# Mutating a minibinder against a nuclear transport factor 2 family protein

The target is a nuclear transport factor 2 family protein: MRHDTYQKIIENYIDAYNSFDIDRMLLDMHDDIKFENTSNGEINLTTNGIAELRNQAELARHLFRERKQTITGIKFNADQVEVKIDYYGILAVDFSDELKTGDVIELKGSSIFRFKDNKIIELKDIG

The starting minibinder has 65 residues: FDEEFIKELIEMLKSPFAGAAYAYQLKEFLEKAYEEYAGDEEMQKLIQRKLNGVSATIEEVEKLA

The two are predicted to dock like this:
């Protein structure tokens, strides 16, 4: 089933994220992938193409000592999949007096994946 | 300065791709805040200390990538 394939791609991507495996995270992404991050209703990062996305992933991996996304819900709609995610991470770096190495970050969010030719062509991370 | 904005930026950390941009956006926010507190030496020193910390983190992450 097409939706089984989408789910397997997403589960592999989440497992790769949790394993700090950038190459596997990007394995099933289209070369022309468009990425958006939205926080509190506003887009605060957009990337275009696999090279920009890889660069962001390589930078972000160094921020955490431990990181884990857990899927808590999945909803299919044609070529789109919405996934609800619980996020857990332990910082490897200092940002401020309130956000330091060793601090635990726990957040909830969702991601919307759009597929083309069984590759992720659009990804929206929503906080 | 705007603590609500900083709290909203923290949401970027959960994204596999937006987390590093948090540091750059925090640095930019602090730079603007520093200029806004011209004439308030104590506040500017506090902001500069935070800027030094965020900048060191950005440099470290950029060297590893």

Nothing here is measured in a lab: every structure and every effect on binding is a computed prediction.

## 1. F to L at position 17, A to L at position 23

The predicted verdict on this pair, against the starting baseline, is detrimental. Binder F17 reaches from a loop into a hydrophobic target pocket made of Y13, M25, L26, M29, F35, L53, A57 and L123. The smaller leucine keeps only F35, L53 and A57. In helix 2, binder position 23 touches target F95 either way. An underfilled pocket is a plausible cost, but either mutation could contribute.

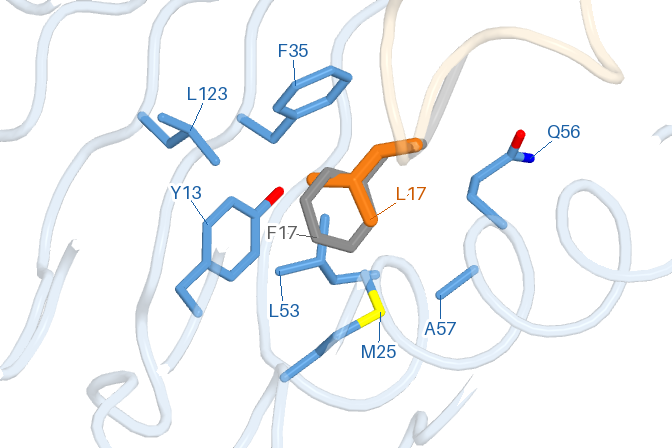
F to L at position 17, with the old side chain gray, the new one orange, and target residues including F35, L53 and A57 blue. Only one of the repeated predictions is pictured each time, with dashes for its possible hydrogen bonds; the text counts only contacts that most of the models share.

## 2. V to P at position 54

This variant is predicted to bind far less tightly than the baseline. Binder V54, in helix 3, only grazes target F95, and with proline the binder cannot be placed reliably. Proline lacks the amide hydrogen needed for helical hydrogen bonding, so a disrupted helix is a likelier cause than the loss of that contact.

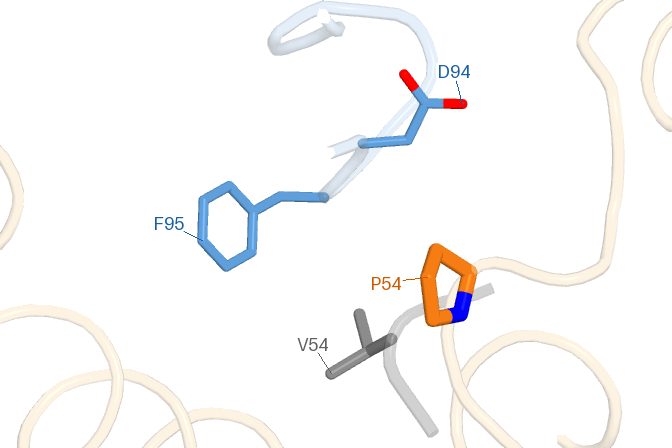
V to P at position 54, laid onto the baseline's pose beside target D94 and F95.

## 3. K to R at position 14

Arginine here yields a binder expected to grip the target far more firmly. In helix 1, binder K14 lies against target Y87, L107 and K108 and has a backbone hydrogen bond to Q69. Arginine keeps all but K108, adds packing against target G109 and D125, and hydrogen bonds to the backbone of S110 and I126. Its broad guanidinium group probably reaches carbonyl oxygens that lysine's amine cannot bridge. This becomes the baseline.

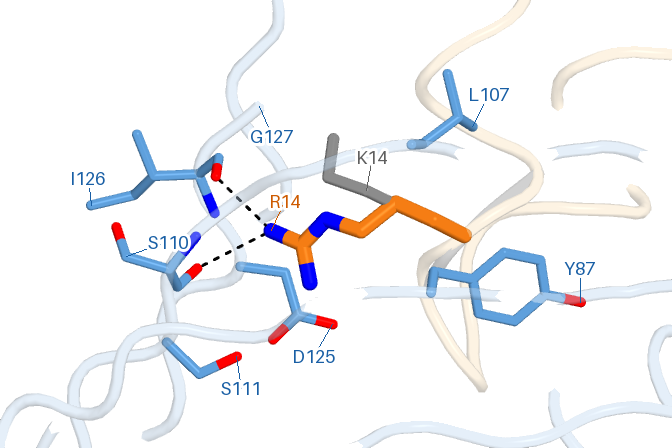
K to R at position 14, with target Y87, L107, S110, D125 and I126.

## 4. E to K at position 8

This charge reversal in helix 1 weakens predicted binding. Binder E8 touches target N40 and hydrogen bonds to it, whereas lysine only touches it. Binder V61 also loses target H62. The missing hydrogen bond may contribute, though the change in charge could matter too.

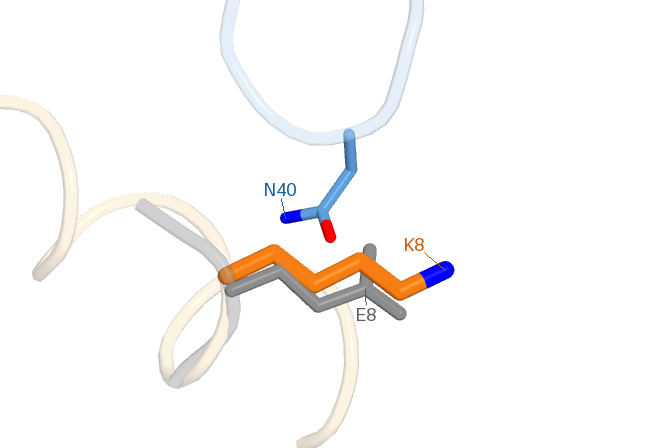
E to K at position 8, beside target N40.

## 5. L to S at position 9, L to D at position 64

Together, these mutations are computed to be detrimental. Binder position 9 hardly meets the target with either residue, and D64 in helix 3 keeps leucine's packing and backbone hydrogen bond with target H62. Binder E8 is left with only a backbone hydrogen bond to target N40. The direct contacts explain little; replacing leucines with polar residues may destabilize the binder's helices.

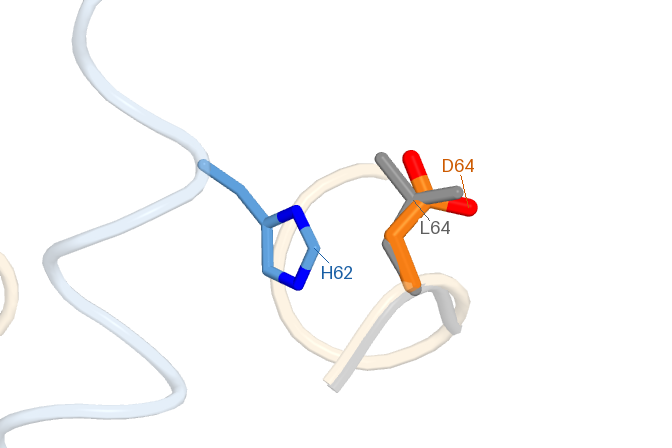
L to D at position 64, beside target H62.

## 6. M to S at position 12

The serine variant is modelled as binding much less tightly than the baseline. Binder M12, in helix 1, rests against target N44, and serine trades that packing for hydrogen bonds to target N37 and N44. Polar groups must give up water to pair with each other, so the new bonds probably fail to repay the loss of methionine's bulk.

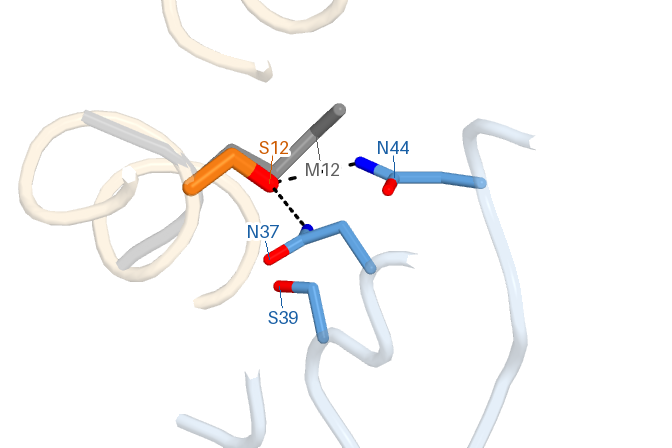
M to S at position 12, with target N37, S39 and N44.

## 7. E to R at position 8, E to D at position 11

These helix 1 mutations give a looser predicted grip. Binder R8 forms a salt bridge with target E42, while D11 keeps the contact with target G127 and adds a hydrogen bond to S39. However, binder R14 exchanges its bonds to the target's S110 and I126 backbone for bonds to N37 and T38. That rearrangement may outweigh the local gains.

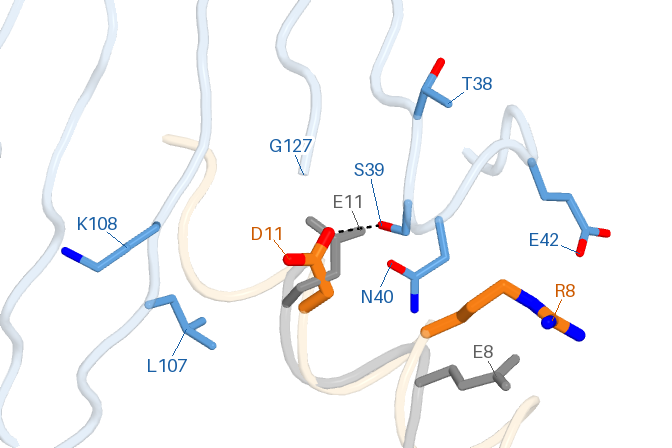
E to D at position 11 and E to R at position 8, with target S39, N40, E42 and G127.

## 8. F to W at position 17

Tryptophan in the binder's loop sharply weakens predicted binding. Phenylalanine already contacts the target pocket from Y13 and M25 across to L53 and L123, and with tryptophan no dependable bound arrangement emerges. The double ring is presumably too large for the space.

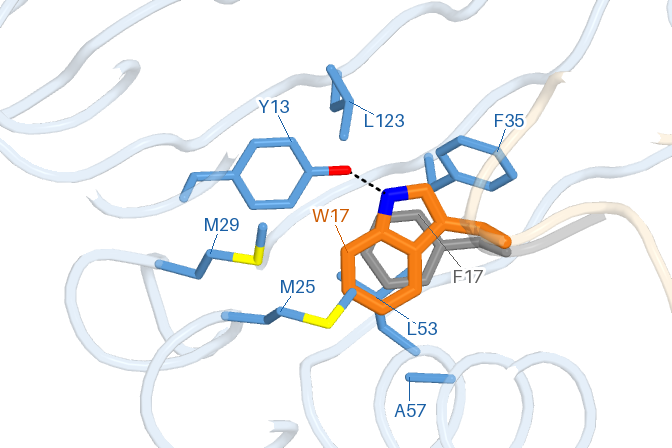
F to W at position 17, with target Y13, M25, F35, L53 and L123.

## 9. E to S at position 11, Y to F at position 22

The prediction for this pair is beneficial. Binder S11 still touches target G127 and gains a hydrogen bond to S39. In helix 2, binder F22 keeps tyrosine's contacts with target F95 and L99, a greasy patch that may prefer a ring without a hydroxyl. Either mutation could be responsible. The gain comes even though binder E8 loses its side-chain bond to target N40 and binder R14 its backbone bond to target Q69. Both mutations join R14 in the baseline.

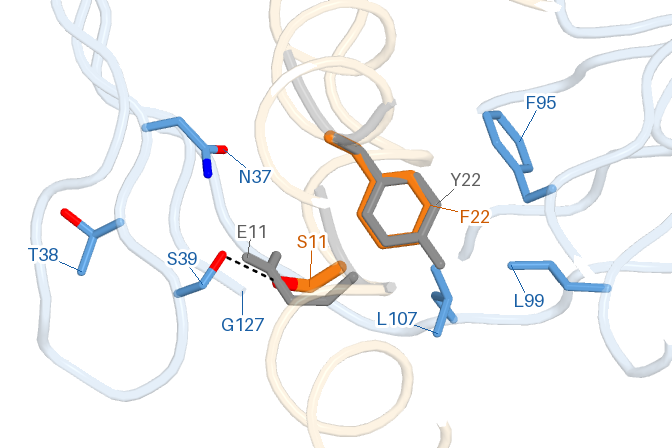
E to S at position 11 and Y to F at position 22, with target S39, G127, F95 and L99.

## 10. Q to E at position 25, V to I at position 61

This variant is expected to bind about as tightly as the baseline. Binder Q25, in helix 2, hydrogen bonds to the backbone of target N44, which glutamate only brushes. In helix 3, isoleucine keeps target H62 and swaps L59 for L63. Both positions may be tolerant, or the effects may cancel. Neither mutation is kept.

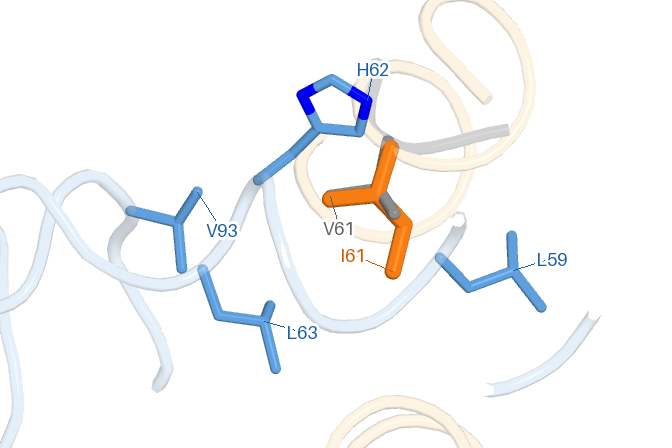
V to I at position 61, with target L59, H62, L63 and V93.

## 11. A to L at position 23

On its own, this mutation yields a much weaker computed grip. Both residues touch target F95, but with leucine, binder R14 loses its bond to the target's S110 backbone and binder S11 loses target G127. The extra bulk may shift how the binder sits. Leucine could therefore have contributed in variant 1 too, although that loss is smaller and the baseline differs.

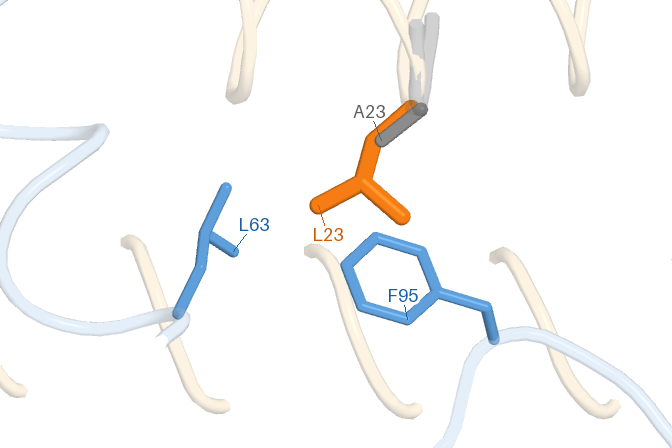
A to L at position 23, with target L63 and F95.

## 12. E to Q at position 8, L to M at position 13

This helix 1 pair greatly weakens modelled binding. Binder position 8 moves its backbone hydrogen bond from target N40 to S39, and methionine adds target F64 and L91 to leucine's contact with F95. Salt bridges also appear elsewhere, while binder S11 loses target G127. The contacts do not explain so large a drop.

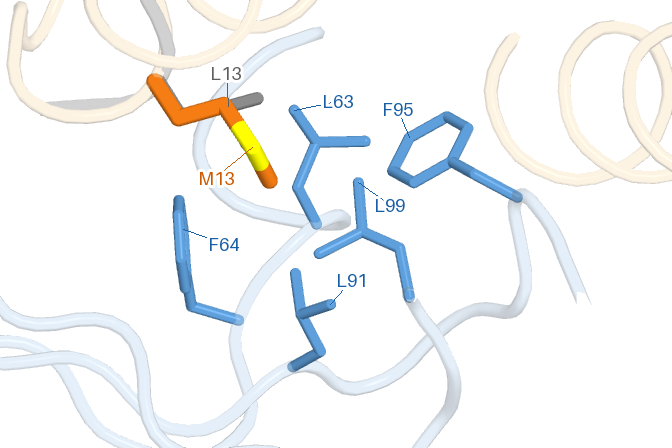
L to M at position 13, with target F64, L91 and F95.

## 13. L to F at position 64

The computed verdict on phenylalanine here is strongly detrimental. It still lies against target H62 but lacks leucine's backbone hydrogen bond to it. Binder A23 also loses target F95, and binder A65 loses target E58. A rigid ring at the end of helix 3 may disturb the fit beyond its own site.

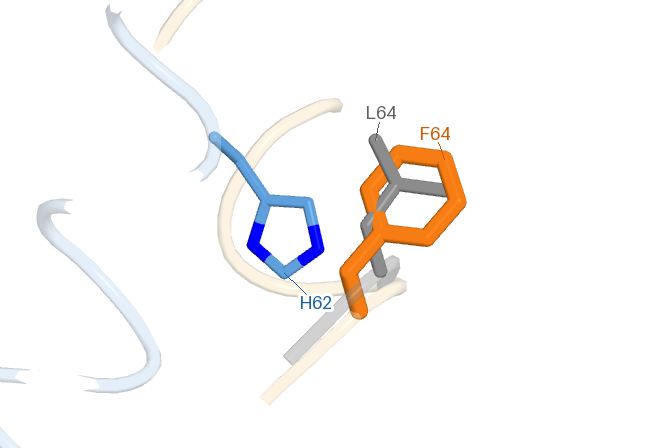
L to F at position 64, beside target H62.

## 14. M to G at position 12, S to N at position 15

This variant is predicted to bind far less tightly, and its placement on the target is uncertain. Glycine removes the side chain that meets target N44 and tends to loosen helices. Binder S15, in the loop, hydrogen bonds to target D125, where asparagine may be too bulky. Either could hurt, and variant 6 already points to a cost for shrinking position 12.

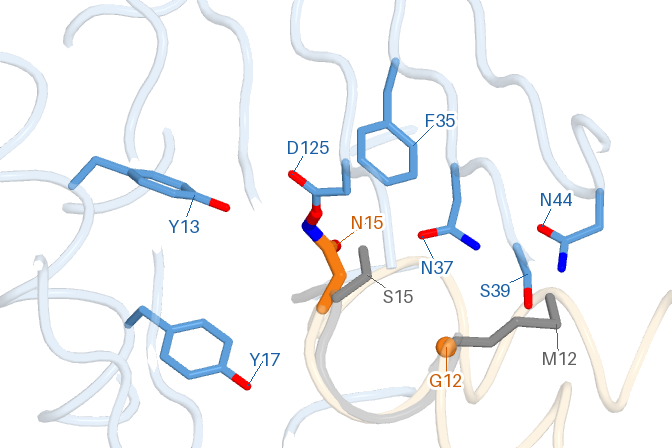
S to N at position 15 and M to G at position 12, with target N37, N44 and D125.

## 15. R to K at position 14, A to Q at position 65

These mutations yield a binder expected to hold on much less firmly. Binder K14 regains the backbone bond to target Q69 but loses arginine's hydrogen bonds to target S110, S111 and I126. At the binder's C terminus, Q65 keeps target E58 and L59 and adds a hydrogen bond to H62. Since variant 3 isolates the opposite change at position 14, losing arginine is probably the main cost.

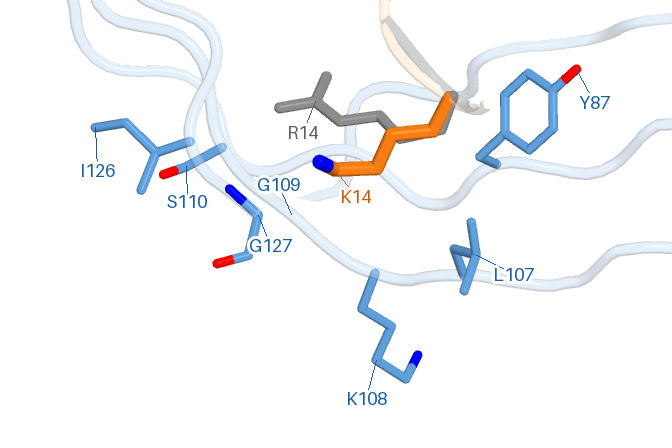
R to K at position 14, with target Y87, L107, S110 and I126.

## 16. F to Y at position 17, F to S at position 22

This combination severely weakens predicted binding. Binder Y17 gains a hydrogen bond to target Y13 but loses target L26, M29 and L123. Binder S22 keeps target F95 and loses L99. Putting a hydroxyl in an oily pocket and removing a ring from a hydrophobic patch could each be costly, and their shares cannot be separated.

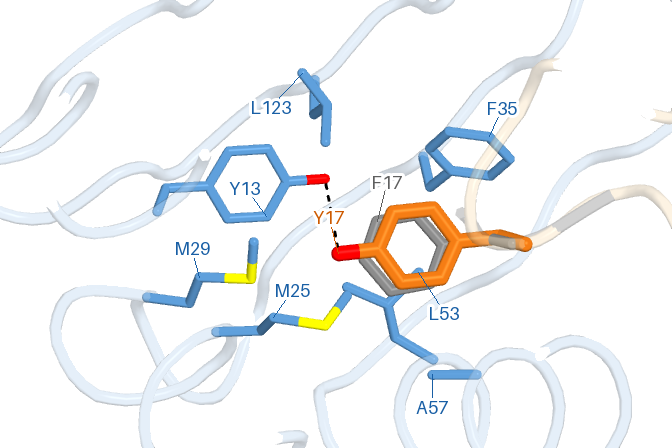
F to Y at position 17, with target Y13, M29, F35 and L123.

## 17. D to Q at position 2, V to F at position 61

This pair comes out as inconsequential for predicted binding. Binder position 2, early in helix 1, only skims the target loop around S96 with either residue. Binder F61 keeps target L59 and exchanges H62 for L63. As in variant 10, position 61 seems to accommodate a larger hydrophobic residue. The baseline stays.

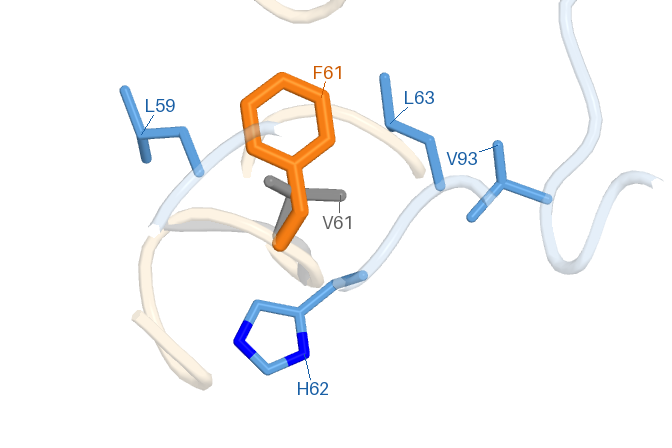
V to F at position 61, with target L59, H62, L63 and V93.

## What this target wants from a binder

The best design is variant 9, predicted to bind far better than the start. It carries K to R at position 14, E to S at position 11 and Y to F at position 22.

Its sequence is: FDEEFIKELISMLRSPFAGAAFAYQLKEFLEKAYEEYAGDEEMQKLIQRKLNGVSATIEEVEKLA

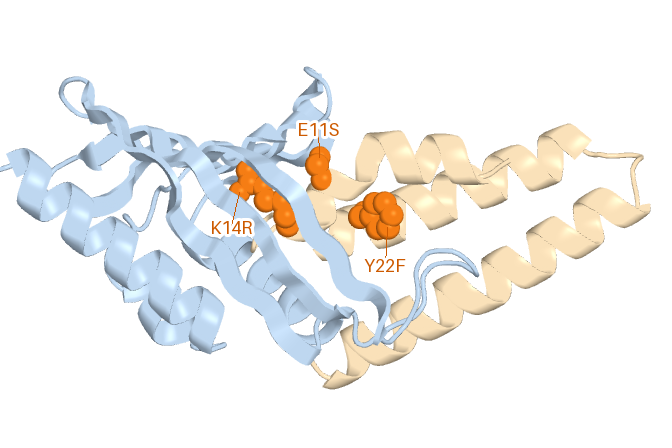
The final complex, with the target pale blue, the binder pale orange and the side chains that differ from the start as orange spheres.

The predictions favor an interface built around the end of binder helix 1 and the following loop. Arginine at position 14, hydrogen bonding to the target's strand backbone, is the clearest gain. Phenylalanine at 17 appears to fit the hydrophobic pocket best: tryptophan fares badly alone, and leucine and tyrosine lose in paired mutations. Nearby, the favored binder has methionine at 12 against target N44 and small polar serines at 11 and 15, bonding to target S39 and D125.

Around target F95 and L99, the predictions favor nonpolar binder residues, with L13, an aromatic ring at 22 and a small alanine at 23. Near target H62 they prefer leucine at binder position 64, while 61 seems to accept several hydrophobic side chains.

They argue against proline at binder position 54, extra bulk at 17, 23 or 64, and shrinking position 12. Every variant replacing binder E8 also loses, though only lysine is tested alone. Extra contacts are a poor guide by themselves, since several variants gain hydrogen bonds or salt bridges and are still predicted to bind more weakly.